# Nanobody substitutions against a Paenibacillaceae carrier protein

The target was a carrier domain-containing protein from Paenibacillaceae, possibly a single domain of it. The site was a mostly helical surface with adjoining loops.

Target sequence: METIQTEQQIQSFLKDRICELLERPGLSEELTIDTQLSEVGMDSVMLVNLMVHIEQHYQIFYEDDELLAENFATIQIITDKIQEKLGLGD

Starting nanobody: EVQLQESGGGLVQAGGSLRLSCAASGSTLSDEVVGWYRQAPGKQREVVAVIYNSGSTRYVDSVKGRFTISRDNAKNTVYLQMNSLKPEDTAVYYCNVIDTYPPLSGEWGKGTLVTVSS

Folding the sequences together gives this model.
């Protein structure tokens, strides 16, 4: 039985992965869902790495046209897309 | 820890082809998501192609239709076949395991230089 992920669970997962990518473990408690990720040091390699971890964790797939930096600009934008792919945003 | 070595770079004229190799030692690549990346002079490193453990592949738009990423599990090697090369493909090419834990914990290799003359 699969449990549907809550918005808060998705946001927590993303914060943890972002802090690991940036090598700043204390940052997760200071990130907001609206923080511009490019402003905290996320680059394109880190974003693709994050994307792959999202796909593996949630068993979802990003289309090639969804790999634009604007689709990964904030935690909230990423969360919304994940929920859409999981069928939670209907 | 997986140790990766890139090879196969060189000088090629526009329109030509090259095949890059990403050979692993220390562990197998068969269960890993592997990416090819490139860094052109004066630019940041960017993703070129990804091959998933399922065999699914993904490409950046600028190389789609020209580059093919593939895997040979018997040789523990991932390849990047580059066709119809353009001068803008000139860069140092790197491979790395993408699905490490923690993320990006793999060390980057020295890469392999690809120079495409106009």

Numbering runs sequentially along each chain, without an antibody scheme. All structures and outcomes here were computed, and none was measured in a laboratory.

At the start, the binder's CDR3 lay against target Glu20, Leu21, Asn49 and His53, while its framework covered target Val45 and Val48. CDR2 met the stretch from target Met51 to Leu67. Each step modified the best design so far, called the reference, and was compared with it.

## Step 1: T100N

T100N left the predicted chance of binding about the same, so the reference stood. Binder residue 100 kept its backbone hydrogen bond to target His53, a bond that did not require threonine's side chain.

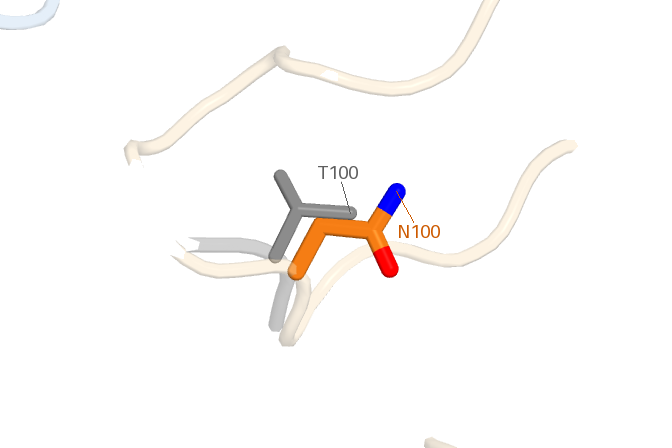
T100N, with the old side chain gray and the new one orange; target residues, blue in close-ups, are too distant to appear here. Only one of the repeated predictions is pictured each time, with dashes for its possible hydrogen bonds; the text follows the consensus of the predictions, so the two can differ.

## Step 2: Y52N + D99E + L104S

The calculation disfavored Y52N + D99E + L104S. No reliable pose emerged. Binder Tyr52 had rested on target Val52 and Glu55, and binder Leu104 on target Leu21, Val45 and Asn49. Smaller polar side chains may have covered these surfaces poorly.

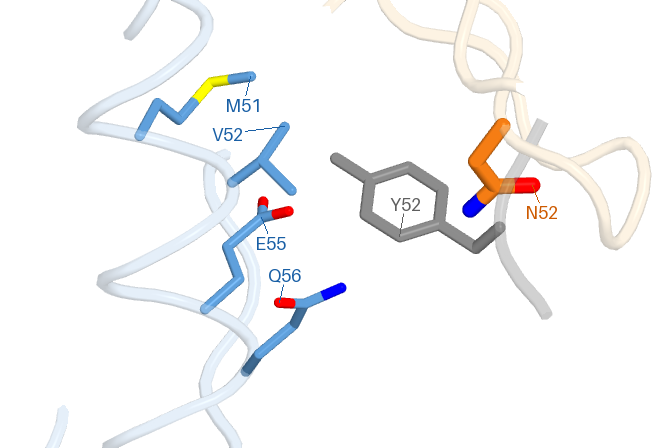
Y52N beside target Met51, Val52, Glu55 and Gln56.

## Step 3: Y101I

Y101I was neither favored nor disfavored, and was not kept. The CDR3 tyrosine had leaned on target Arg17, whereas isoleucine only grazed target His53. Nearby backbone hydrogen bonds also disappeared, at little apparent cost.

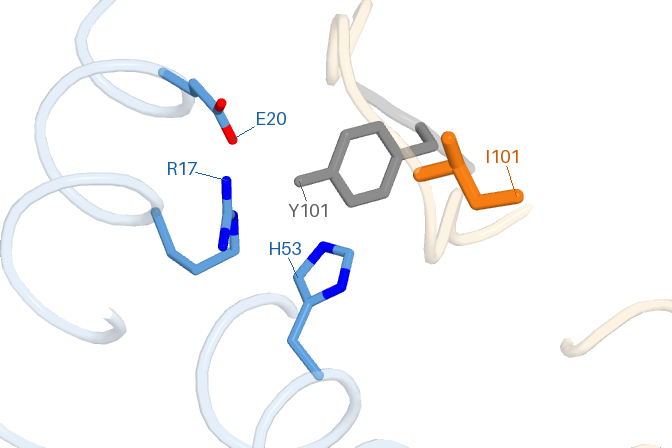
Y101I with target Arg17, Glu20 and His53.

## Step 4: V33T + Y52H + P102Y

With V33T + Y52H + P102Y, the nanobody was less likely to bind, by the model. Its placement became uncertain. Binder Val33 and Tyr52 had both touched target Val52, so added polarity there may have hurt, as may losing the CDR3 proline against target Glu20.

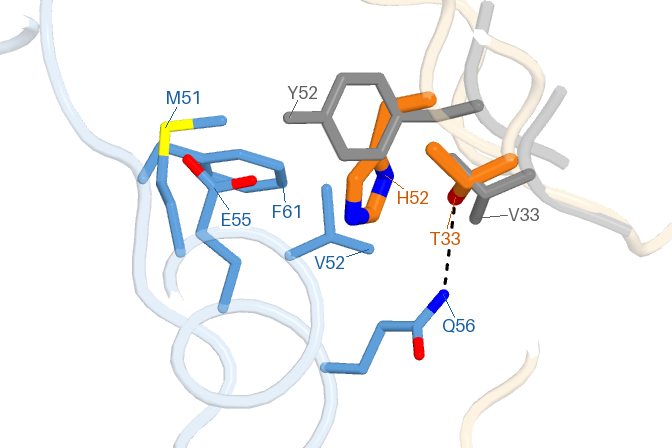
Y52H and V33T near target Met51, Val52, Glu55 and Phe61.

## Step 5: Y52F + P102N + L104I

Y52F + P102N + L104I was strongly disfavored by the calculation. Phenylalanine lacks the hydroxyl with which binder Tyr52 could hydrogen-bond to target Glu55, and removing proline may have loosened CDR3. Without a dependable pose, the cause remained open.

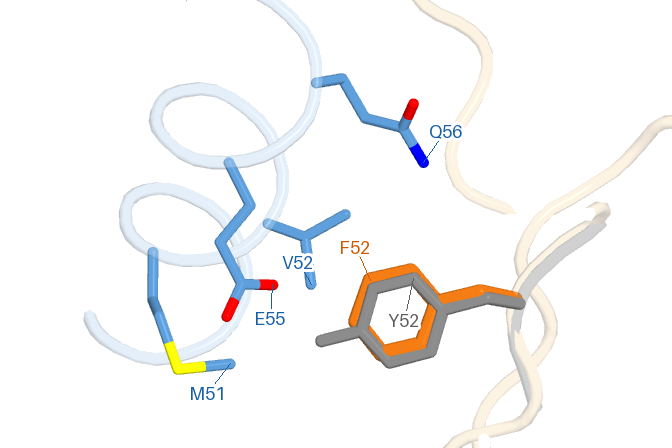
Y52F laid onto the earlier pose, with target Met51, Val52, Glu55 and Gln56.

## Step 6: R58K

R58K made binding more likely, by the model, and the variant became the reference. Like arginine, this CDR2 lysine lay against target Met51, Phe61, Tyr62 and Leu67, formed a salt bridge with Glu55 and hydrogen-bonded to the Tyr62 backbone. The bridge to target Asp64 was lost.

Elsewhere, binder Tyr37 reached target Val48, binder Tyr52 reached target Phe61, and binder Val47 gained a backbone hydrogen bond to target Ser44, although CDR3 gave up some contact. The shorter cation may have let the framework settle closer.

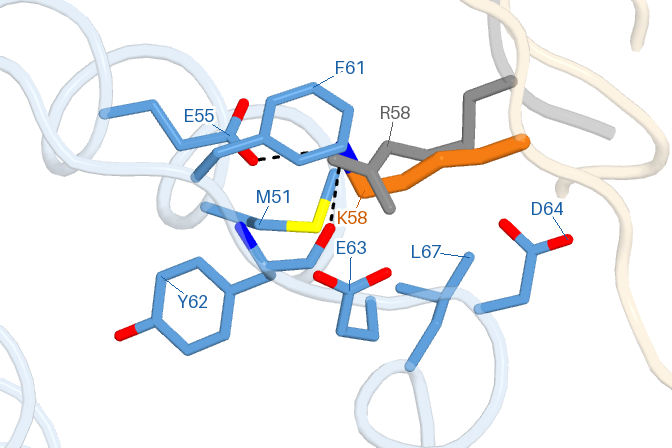
R58K among target Met51, Glu55, Phe61, Tyr62, Asp64 and Leu67.

## Step 7: I98F + Y101T + L104V

The model judged I98F + Y101T + L104V far less likely to bind. Phenylalanine at binder position 98 lost target Val48 and the backbone hydrogen bond to Asn49. The shorter binder Val104 no longer reached target Leu21 or Asn49. Either change could have spoiled the fit of CDR3.

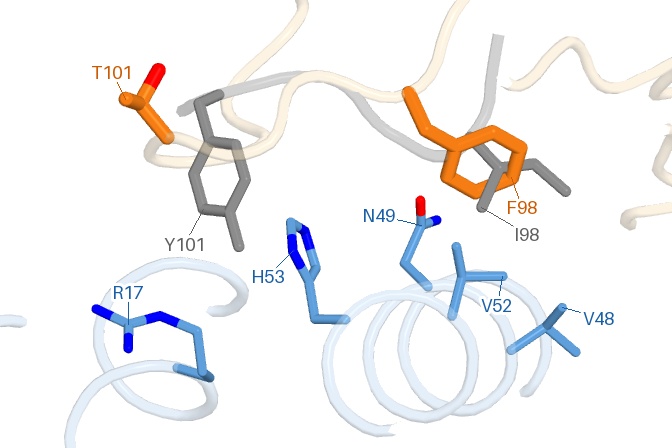
I98F and Y101T with target Arg17, Val48, Asn49, Val52 and His53.

## Step 8: Y52R + S56N + K58S

Y52R + S56N + K58S sharply lowered the predicted chance of binding. The complex could not be placed with confidence. All the original CDR2 residues at these positions had touched target Phe61, and serine was presumably unable to replace lysine's reach or its charge pairing with target Glu55.

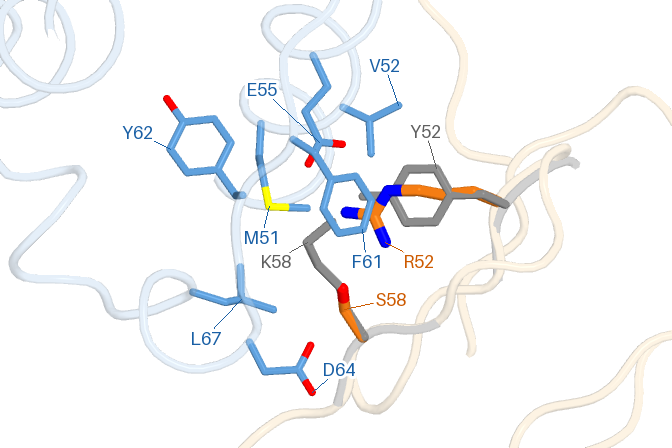
Y52R and K58S laid onto the earlier pose, near target Val52, Glu55, Phe61 and Tyr62.

## Step 9: E32Y + T100N + S105I

The calculation favored E32Y + T100N + S105I, which became the reference. Binder Ser105 had made no lasting contact, but isoleucine nestled against target Leu21, Val45, Met46 and Asn49, a largely hydrophobic patch. Binder Ile98 and Asp99 also picked up target His53.

Binder Tyr32 made no stable contact, and T100N alone had been neutral earlier. Ile105 was therefore the most plausible contributor, though it was never tested alone.

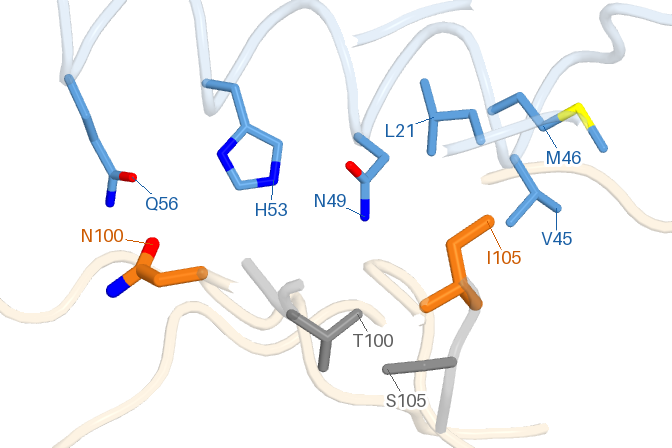
S105I and T100N, with the old binder laid onto the new pose, near target Leu21, Val45, Met46, Asn49 and His53.

## Step 10: D99F

D99F was much less likely to bind, by the model. Its backbone hydrogen bond to target His53 survived, but binder Ile98 lost that histidine and binder Ile105 lost target Val45. The bulky ring may have disturbed the loop, although these small shifts hardly explained so large a drop.

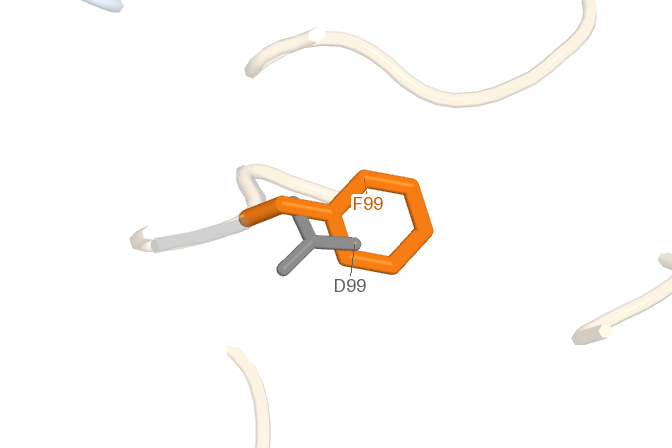
D99F, with no target residue near enough to draw.

## Step 11: V33M + K58V + P102F

V33M + K58V + P102F was heavily disfavored in the calculation. It yielded no trustworthy pose. Valine could not reproduce the polar bonds from binder Lys58 to target Glu55 and Tyr62, and the larger residues at binder positions 33 and 102 may have added crowding.

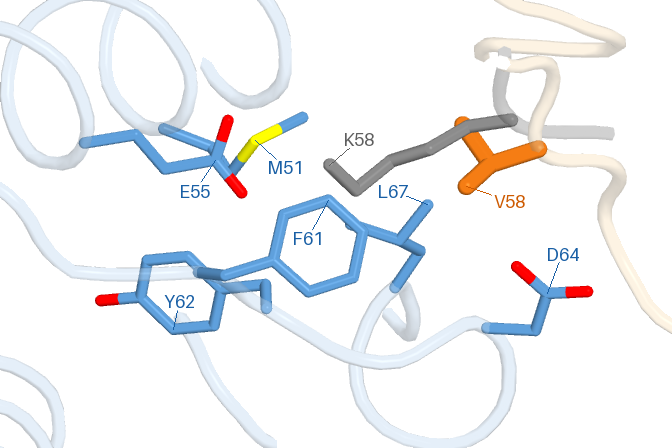
K58V with target Met51, Glu55, Phe61 and Tyr62.

## Step 12: K58L

On its own, K58L reduced the modelled likelihood of binding. Leucine retained only target Met51, losing the salt bridge to Glu55, the hydrogen bond to Tyr62 and the remaining packing. This position appeared to need a long chain with a positive tip.

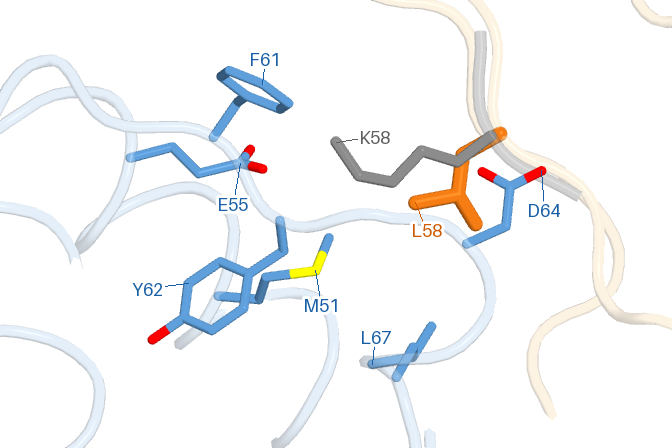
K58L beside target Met51, Glu55, Tyr62 and Leu67.

## Step 13: I98H

The calculation strongly disfavored I98H. Histidine hydrogen-bonded to target Asn49 and touched Val48, but gave up isoleucine's packing against target Val52 and His53. A new polar bond apparently did not compensate for the aliphatic fit.

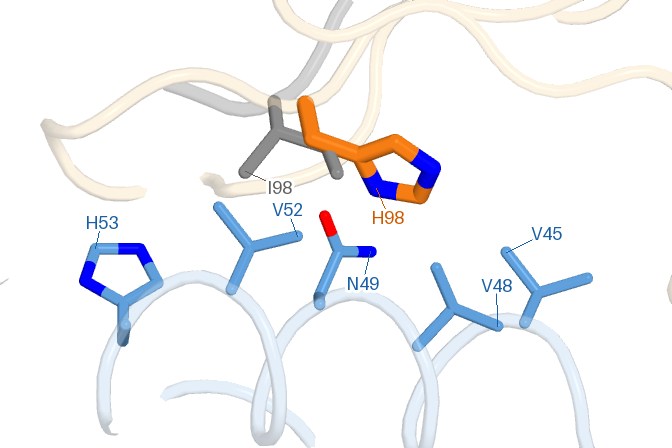
I98H with target Val45, Val48, Asn49, Val52 and His53.

## Step 14: I98P

I98P left the design less likely to bind, by the model. Proline touched target Val48 and Val52 and had a backbone hydrogen bond to Asn49, but binder Leu104 came away from target Glu20 and Leu21. The ring may have preserved some nonpolar contact while reshaping CDR3.

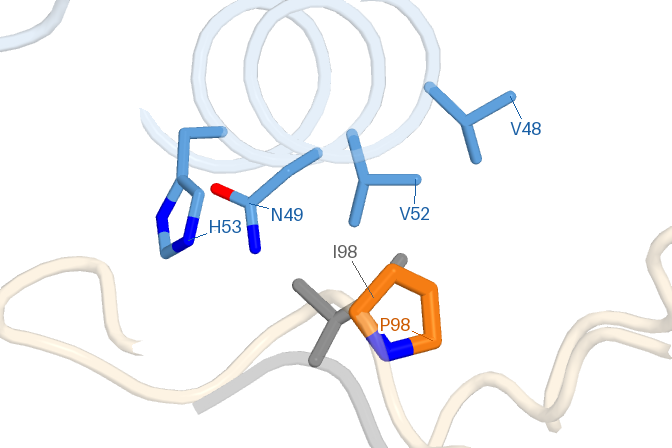
I98P against target Val48, Asn49, Val52 and His53.

## Step 15: I98G

Predicted binding became far less likely with I98G. No convincing pose remained. Glycine removed the side chain that had covered target Asn49, Val52 and His53, probably leaving a gap and a more flexible loop.

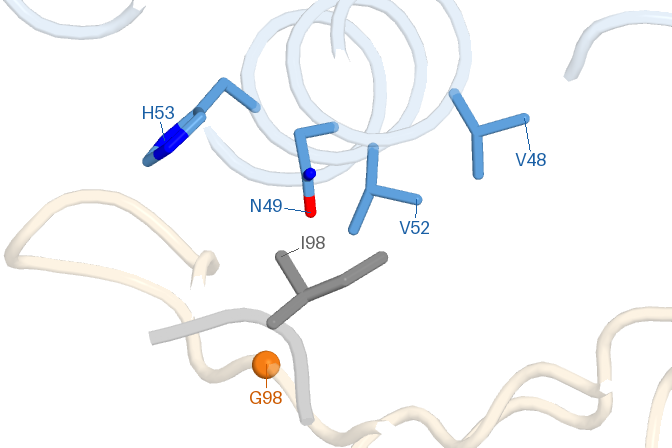
I98G facing target Val48, Asn49, Val52 and His53.

## Step 16: V50T + N100S + L104D

V50T + N100S + L104D was disfavored by a wide margin in the calculation. Binder Leu104 had covered target Glu20, Leu21 and His53, whereas aspartate placed a negative charge near target Glu23. Lost packing and repulsion seemed the likeliest causes, since binder Thr50 still skimmed target Val48 and binder Ser100 gained a backbone hydrogen bond to target His53.

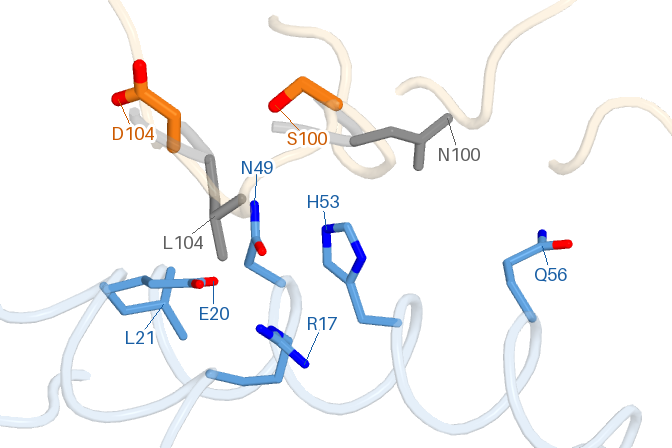
L104D and N100S near target Glu20, Leu21, Asn49 and His53.

## Step 17: S56R + D99N + Y101D

S56R + D99N + Y101D was more likely to bind, by the model, and was carried forward as the reference. Binder Arg56 lay against target Phe61, which serine had not steadily reached in the preceding reference; arginine's long chain and flat cationic end suit aromatic rings. Binder Lys58 also gained contact with target Asp64.

Binder Asn99 kept the backbone hydrogen bond to target His53, and position 101 remained without a lasting contact. The individual contributions were not separated.

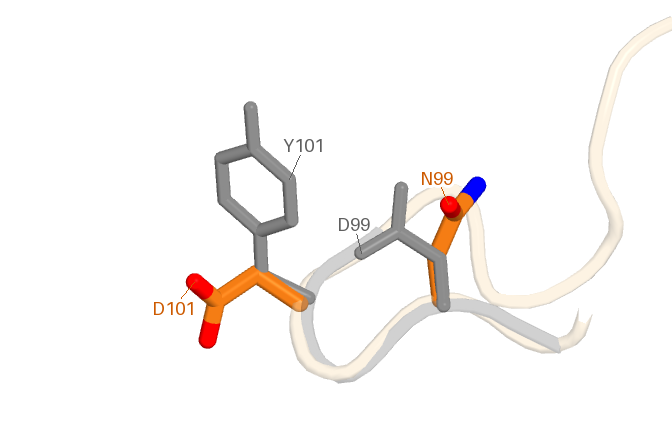
D99N and Y101D, with no target residue within drawing distance.

## Step 18: L104N

The model disfavored L104N. Asparagine preserved the backbone hydrogen bond to target Asn49 but lost leucine's packing against Glu20, Leu21 and His53. This isolated substitution suggested that the hydrophobic side chain itself mattered.

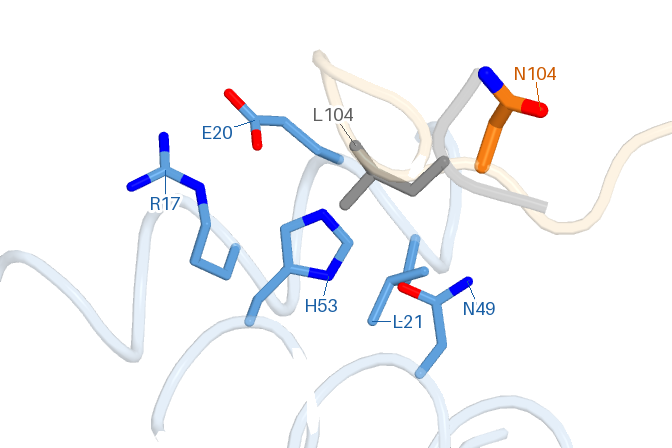
L104N with target Glu20, Leu21, Asn49 and His53.

## Step 19: V33L + Y59W + P103L

V33L + Y59W + P103L made binding much less likely, by the model. Binder Leu103 gained target Arg17, Glu20, Leu21 and His53, binder Trp59 met target Asp64, and binder Leu33 stayed on target Val52. However, binder Lys64 lost its salt bridge to target Asp64, and binder Pro102 and Leu104 lost target Glu20. The added bulk may have displaced better interactions.

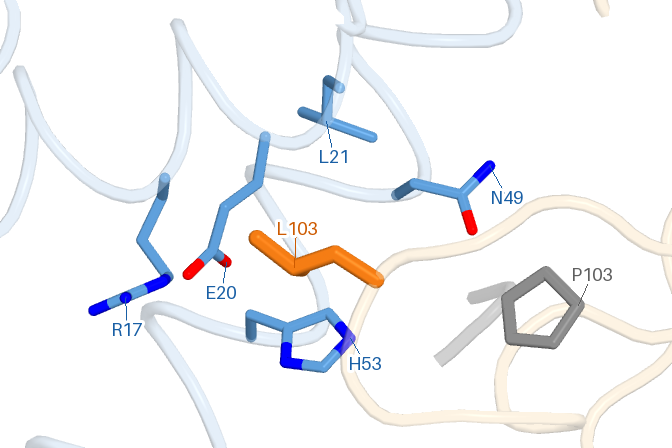
P103L, with the old binder laid onto the new pose, beside target Arg17, Glu20, Leu21 and His53.

## The resulting design and the target's preferences

The best design came from step 17 and carried E32Y + S56R + R58K + D99N + T100N + Y101D + S105I. By the model, it was far more likely to bind than the start, and its interface was confidently predicted.

Final sequence: EVQLQESGGGLVQAGGSLRLSCAASGSTLSDYVVGWYRQAPGKQREVVAVIYNSGRTKYVDSVKGRFTISRDNAKNTVYLQMNSLKPEDTAVYYCNVINNDPPLIGEWGKGTLVTVSS

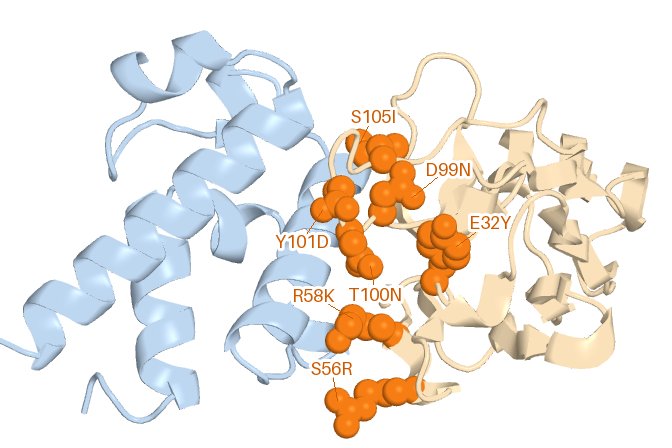
The final complex, with the target pale blue, the binder pale orange and side chains that differ from the start as orange spheres.

In CDR3, the predictions favored aliphatic side chains: Ile98 on target Asn49 and Val52, Leu104 on target Glu20, Leu21 and His53, and Ile105 on target Leu21 and Val45. In CDR2, they favored Lys58, which paired with target Glu55 and the Tyr62 backbone, and Arg56 against target Phe61. Support for binder Ile105 and Arg56 came only from combined substitutions, as did the case for keeping binder Val33 and Tyr52 on target Val52.

The unchanged framework completed the interface. Its Tyr37, Arg45, Val47 and Trp108 covered the patch around target Val45 and Val48, and its Lys64 paired with target Asp64.

The predictions argued against removing the charge at binder position 58, replacing Ile98, making position 104 polar or acidic, and placing phenylalanine at 99. They favored extra packing where the existing anchors stayed in place.